Researcher: The target is a YolD-like family protein from Staphylococcus.

Target sequence: MIPEKYERLEQYIQGQNKIEKPLLSEDQIENINDTLASKMIDNTLAKIQYFANGYIKSVQGIIHKVDTLDSVLYIYTDDVLMPVKLTDIYNIE

Starting nanobody: QLQLVESGGGLVQAGGSMRLSCAASRNIFTSVMGWHRQAPGKQRELVAKIFGEEPDYADSVKGRFTISRDNTKNTVYLQMNSLKVEDTAVYYCAARPPLNPGPYWGQGTQVTVSS

The two are predicted to dock like this:
Amino acid sequence: MIPEKYERLEQYIQGQNKIEKPLLSEDQIENINDTLASKMIDNTLAKIQYFANGYIKSVQGIIHKVDTLDSVLYIYTDDVLMPVKLTDIYNIE
Amino acid sequence: QLQLVESGGGLVQAGGSMRLSCAASRNIFTSVMGWHRQAPGKQRELVAKIFGEEPDYADSVKGRFTISRDNTKNTVYLQMNSLKVEDTAVYYCAARPPLNPGPYWGQGTQVTVSS
């Protein structure tokens, strides 16, 4: 039986490493949109940082398309087509 | 900031033609671009939109209006043919980039169709 104190400490430690989903400024959003357009026009390697489950993760590859109906970006990474929600994007470089 | 500047409006006789232009200050390659219009006393309504090379039109303008874009000039066009008095309105350019909490709007251009 795990003591109640250990259980609360474990939850507290896990919470300390997670972040809330960042709010992007209008300028950050505009810059991401410009970079997205440039990467797709030039068909060049992009690094996408996105929010998932309390963390900022990244994926690198060639951006294939943007689906405005589903609000999803598709990126080729290691020959696998990976979806990234537009609303989860933190940065593109 | 993404800025949109409409031009090409004015006075035209019914049955005539007119072309509107919308110049964007930033790259619109990945944006859904559109034209809306607002007649006096009415709500703003979608006229036409385009994403990539896929246009879509309101029923009231199908066959008469054509939306197009020139990505090298960051410009969207609305070719309006067979104009009717009912087409009289302020026409607004709209841009909806992929990451955007709301659309960007131009200041509008008046189109007046006289009988």

Modeller: Every structure and outcome here is a computed prediction, untested by experiment.

Researcher: Numbering each chain sequentially, is binding worse or better with F51→Y in the nanobody?

Modeller: Better, by prediction. F51, in CDR2, rests against target T68. Tyrosine keeps that contact and adds a hydrogen bond to the backbone of target V66, so its hydroxyl may suit this strand better than a bare ring does. This mutant becomes the parent.

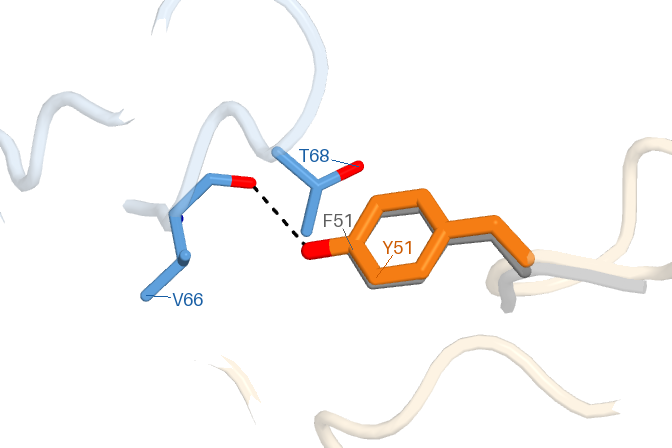
F51→Y beside target V66 and T68, with the old side chain gray, the new one orange and target residues blue. The close-ups each come from a single predicted structure, whose polar contacts are dashed; a bond that most other predictions lack is treated as absent in the text.

Researcher: Suppose N27→Q is introduced. What happens to binding?

Modeller: Little change is predicted, so the parent stays. In CDR1, glutamine keeps asparagine's contact with target A37 and reaches far enough to hydrogen-bond with target D34 and the N33 backbone. However, binder R26 loses its salt bridge to target E30, and binder F29 leaves target M40. The gains and losses may cancel.

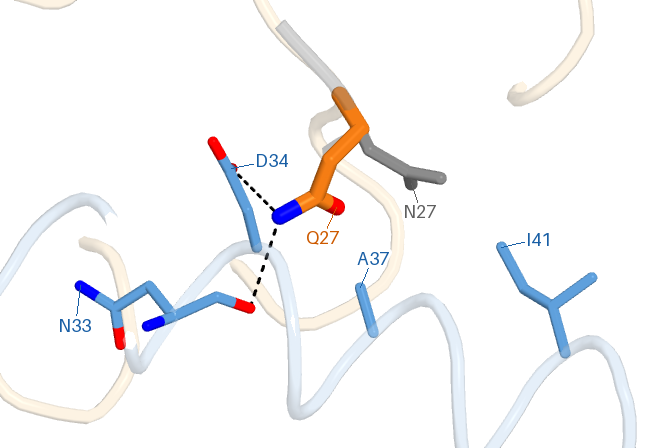
N27→Q with target N33, D34, A37 and I41.

Researcher: What is the net effect of P97→H?

Modeller: A net loss in predicted binding, so proline stays. Either residue at this CDR3 position lies against target N33, and the mutant even gains hydrogen bonds elsewhere, to target E30 and T68. The contacts don't explain the loss; proline's rigid ring may help shape the loop.

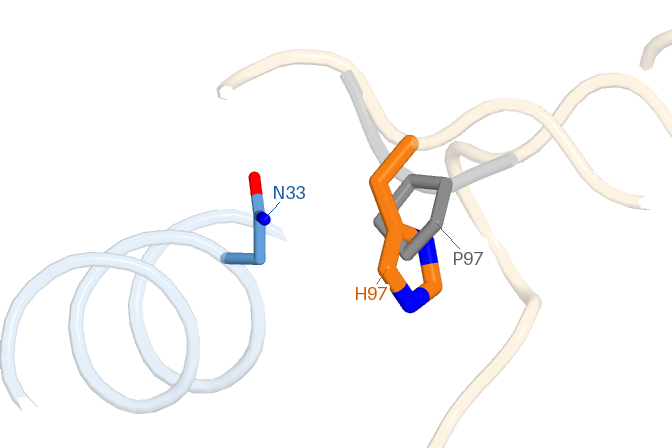
P97→H next to target N33.

Researcher: Should I expect L99→S to leave binding intact, or change it?

Modeller: Expect a change for the worse. L99, in CDR3, nestles against target I32 and I89. Serine keeps the backbone hydrogen bond to target N33 but loses those hydrophobic contacts, probably because it is too small and polar for the patch. The parent is unchanged.

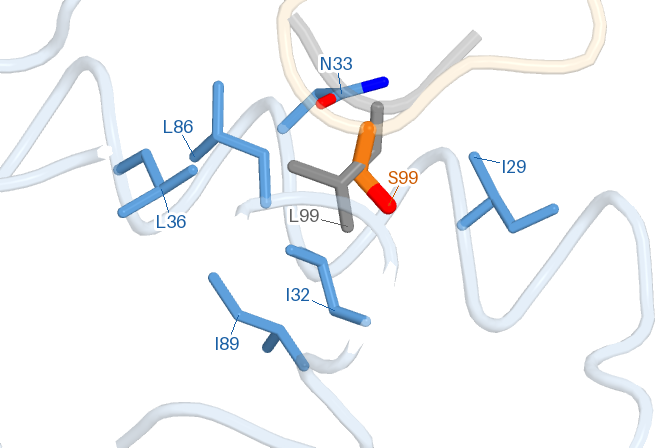
L99→S among target I29, I32, N33, L36, L86 and I89.

Researcher: Is binding worse or better with Y51→N + P98→S?

Modeller: Worse, as modelled, and neither is kept. Binder position 51 trades target V66 and T68 for a hydrogen bond to D67 and contact with L69. Binder position 98 leaves target L36 and L86 and hydrogen-bonds to T68. Losing proline's hydrophobic contacts is a plausible cost, but the pair doesn't separate the causes.

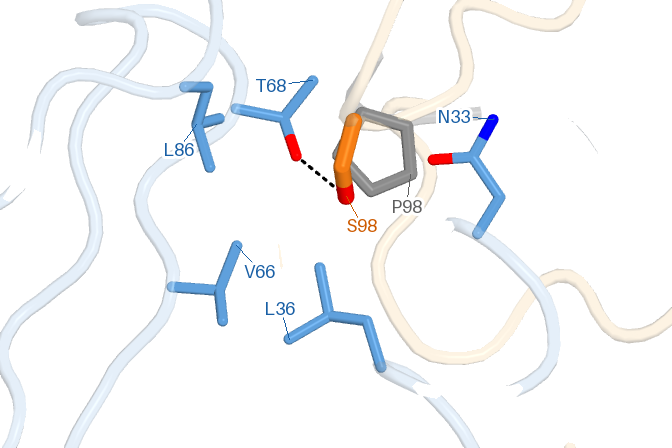
P98→S with target N33, L36, V66, T68 and L86.

Researcher: Suppose the parent takes Y51→L + R96→H. What happens?

Modeller: Probably little change in predicted binding, so the parent stands. Leucine loses the hydrogen bond to target V66 and only grazes T68, while neither residue at binder position 96 holds a steady target contact. CDR3 gains contacts with target I29, V66 and L86, which may compensate. The tyrosine's hydrogen bond seems dispensable in this combination.

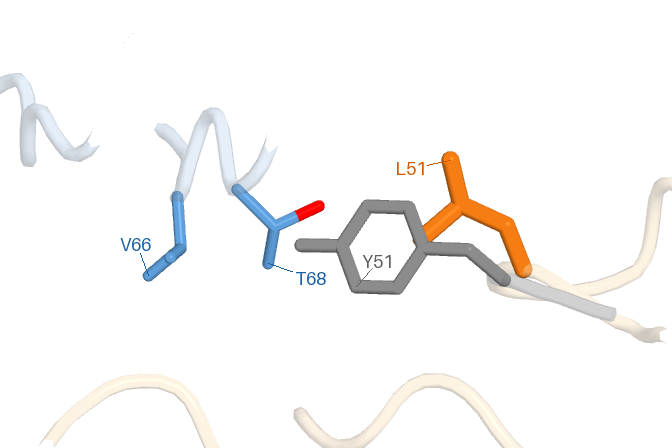
Y51→L beside target V66 and T68.

Researcher: What is the net effect of L99→Y?

Modeller: A large loss in predicted binding, so it is dropped. Tyrosine retains leucine's contacts, reaches target L24, I29 and T87, and hydrogen-bonds to the I89 backbone, while binder N100 loses its hydrogen bond to target N33. That hardly explains so large a loss. Perhaps the patch accommodates a bulky, polar-tipped ring poorly; touching more residues need not mean fitting better.

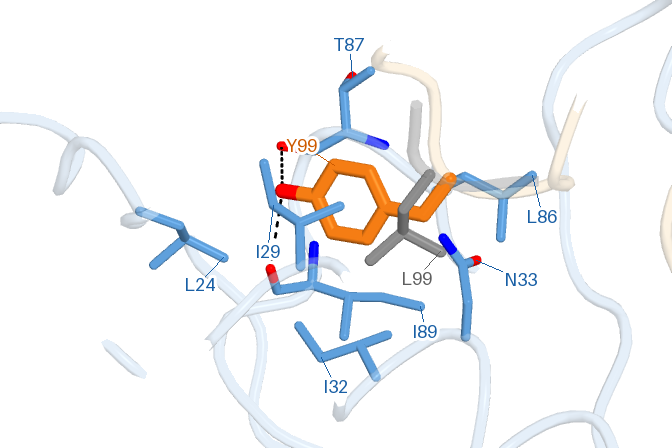
L99→Y among target L24, I29, I32, N33, L86, T87 and I89.

Researcher: Should I expect L99→I to leave binding intact, or change it?

Modeller: Expect a change for the better. Isoleucine keeps target I32 and the backbone hydrogen bond to N33, while its side chain shifts from target I89 toward I29 and N33. Binder N100 also meets target I29, although binder P97 and N100 let go of target N33. Branching nearer the backbone may fit this helix better while staying hydrophobic. The parent now carries F51→Y + L99→I.

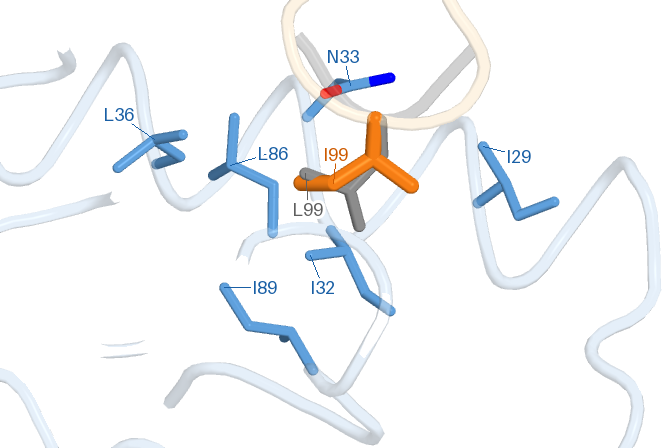
L99→I among target I29, I32, N33, L36, L86 and I89.

Researcher: Is binding worse or better with N27→D + Y51→F?

Modeller: Far worse, by prediction, so both are discarded. Aspartate still touches target A37, but brings a negative charge near target D34, which may repel it. Phenylalanine contacts target V66 and T68 without the hydrogen bond, undoing an earlier favorable mutation. Either could contribute.

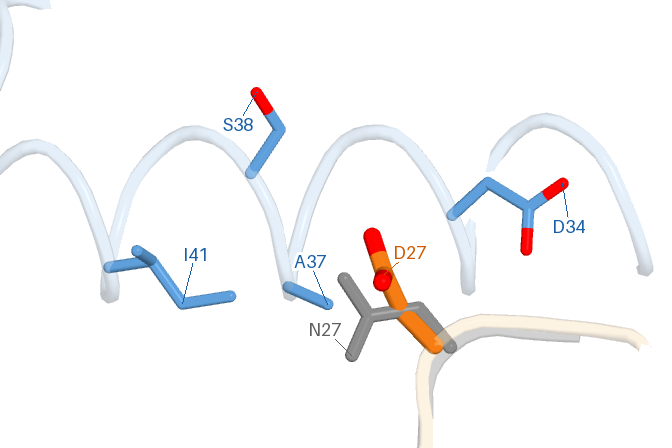
N27→D with target D34, A37, S38 and I41.

Researcher: Suppose I99→L + P103→D are introduced. What happens to binding?

Modeller: It is predicted to weaken, and the parent stays. Leucine shifts away from target I29 toward L86 and I89, and binder N100 loses target I29 too. Binder position 103 has no lasting target contact before or after. This agrees with the earlier preference for isoleucine, though replacing the proline could also matter.

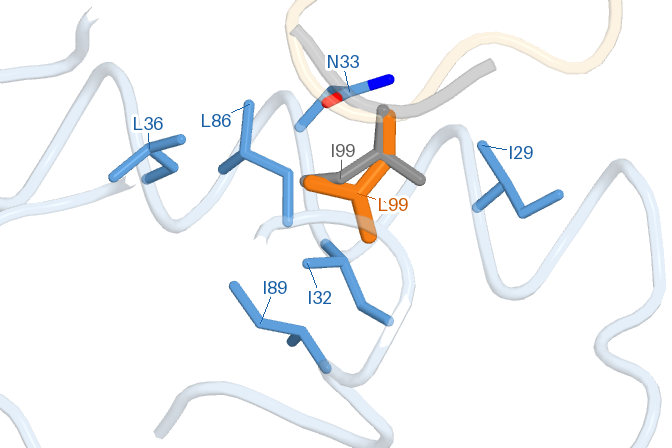
I99→L among target I29, I32, N33, L36, L86 and I89.

Researcher: What is the net effect of S31→Y + G52→F?

Modeller: A net gain in predicted binding, and both join the parent. Neither original residue steadily touches the target. Now Y31, in CDR1, brushes target N33, and F52, in CDR2, skims target M40 and V66. Nearby, binder T30 and Y51 gain hydrogen bonds to target T68, and binder P98 trades target N33 for V66. The benefit may be indirect, and neither mutation can take the credit alone.

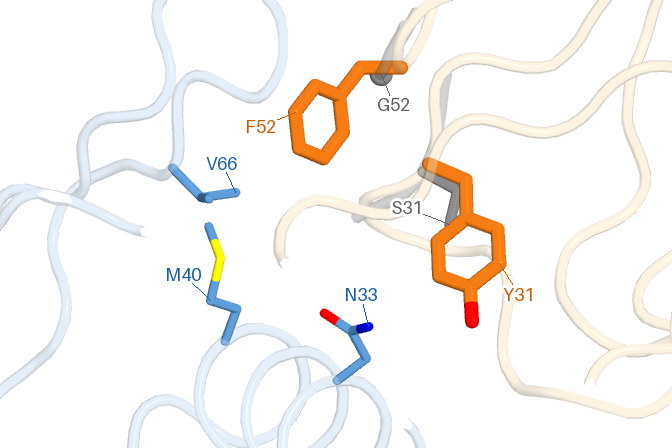
S31→Y + G52→F with target N33, M40 and V66.

Researcher: Should I expect P98→L + N100→V to leave binding intact?

Modeller: Expect a large change for the worse; neither is kept. In the parent, P98 sits against target L36, V66 and L86, and binder N100 against target I29. The mutant cannot be placed reliably on the target, so there are no new contacts to interpret.

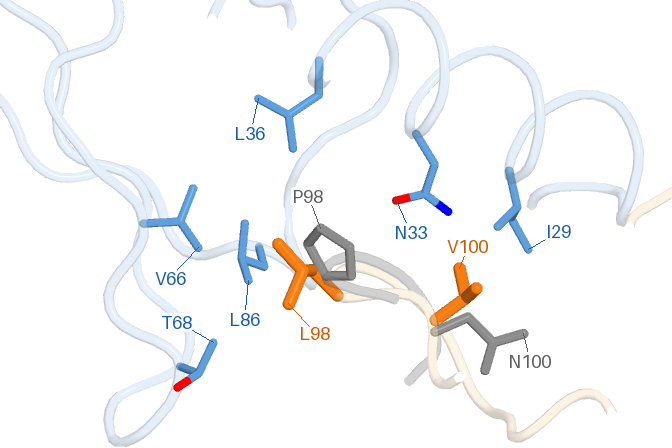
P98→L + N100→V with target I29, N33, L36, V66, T68 and L86.

Researcher: Is binding worse or better with P98→N?

Modeller: Far worse, as modelled, so proline stays. Again the binder's placement is uncertain, but here the change is confined to position 98. A flexible, polar asparagine probably replaces neither proline's hold on the loop nor its fit against hydrophobic target L36, V66 and L86.

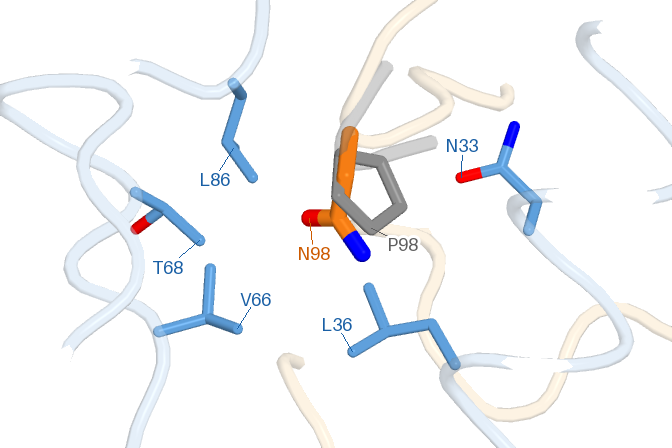
P98→N with target N33, L36, V66, T68 and L86.

Researcher: Suppose R26→K is introduced. What happens?

Modeller: Binding is expected to weaken, so arginine stays. R26, in CDR1, forms salt bridges with target E30 and D34, a helical turn apart. Lysine keeps only D34, and the backbone hydrogen bonds from binder L2 and T30 to the target disappear. Arginine's broad, forked tip seems better able to span those acids.

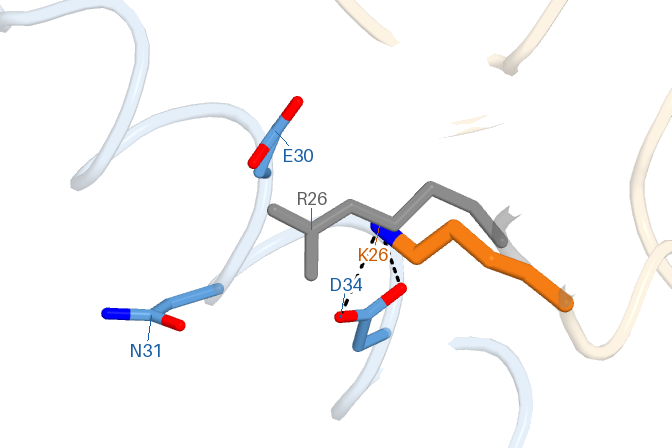
R26→K with target E30, N31 and D34.

Researcher: What is the net effect of F52→I?

Modeller: Essentially none is predicted, and the parent keeps F52. Isoleucine loses the ring's faint contact with target M40 and V66. The hydrogen bonds from binder T30 and Y51 to target T68 also vanish, suggesting that they alone don't explain the gain from S31→Y + G52→F.

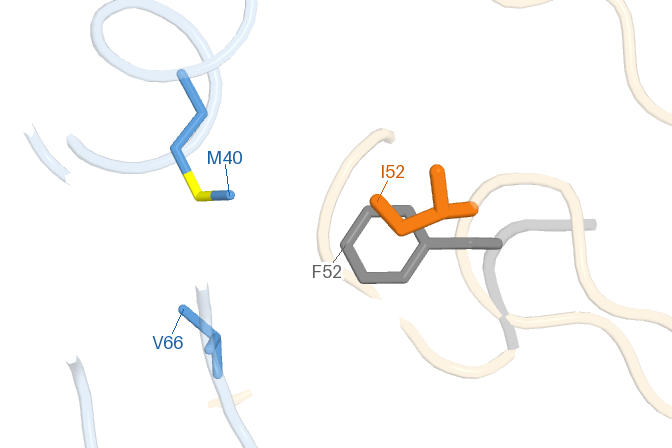
F52→I with target M40 and V66.

Researcher: On this parent, should I expect P97→H to leave binding intact, or change it?

Modeller: Expect a large change for the worse, so it is rejected. Proline only lightly touches target N33 and T68, whereas histidine presses against N33 and hydrogen-bonds to it. Meanwhile, binder Q1 and L2 lose their backbone hydrogen bonds to target E30, and binder R26 its salt bridge to target D34. Histidine fares worse on both parents, consistent with proline supporting the loop's shape.

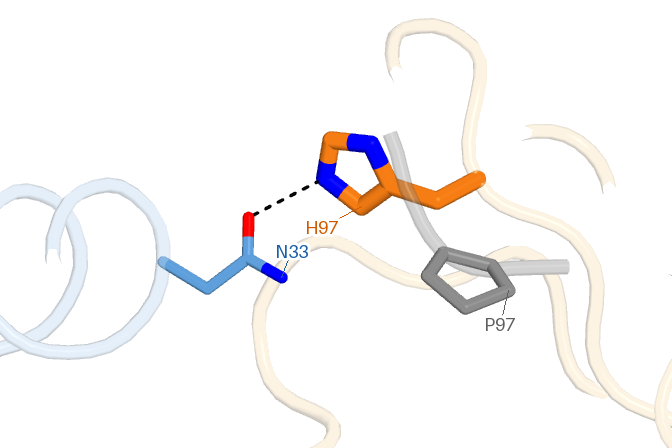
P97→H beside target N33, with the old binder laid onto the new pose.

Researcher: Which design is best overall?

Modeller: The one carrying S31→Y + F51→Y + G52→F + L99→I. It is predicted to bind far better than the start, with a confidently modelled interface.

Final sequence: QLQLVESGGGLVQAGGSMRLSCAASRNIFTYVMGWHRQAPGKQRELVAKIYFEEPDYADSVKGRFTISRDNTKNTVYLQMNSLKVEDTAVYYCAARPPINPGPYWGQGTQVTVSS

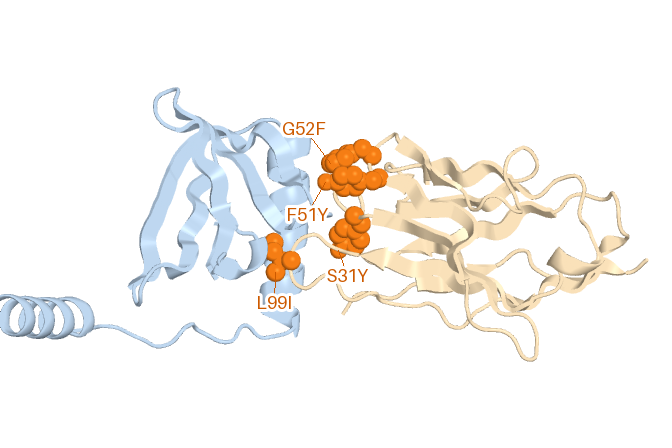
The whole final complex, with the target pale blue, the binder pale orange and side chains that differ from the start as orange spheres.

Researcher: What does this target want from a binder?

Modeller: The predictions favor a compact, hydrophobic CDR3 tip: P98 against target L36, V66 and L86, and I99 against target I29, I32, L86 and I89, with its backbone hydrogen-bonded to N33. They also favor proline at binder position 97, despite its light contact.

Around that core, they favor arginine at 26 to bridge target E30 and D34, and tyrosine over phenylalanine at 51, beside target V66 and T68. Binder F29 covers target M40 and I41, though no mutant probes it. Binder Y31 and F52 help as a pair, with isoleucine about as good at 52.

They argue against serine or tyrosine at 99, histidine at 97, asparagine at 98, lysine at 26, and possibly an acid at 27. Extra contacts alone are a poor guide here, and side-chain shape appears to matter more.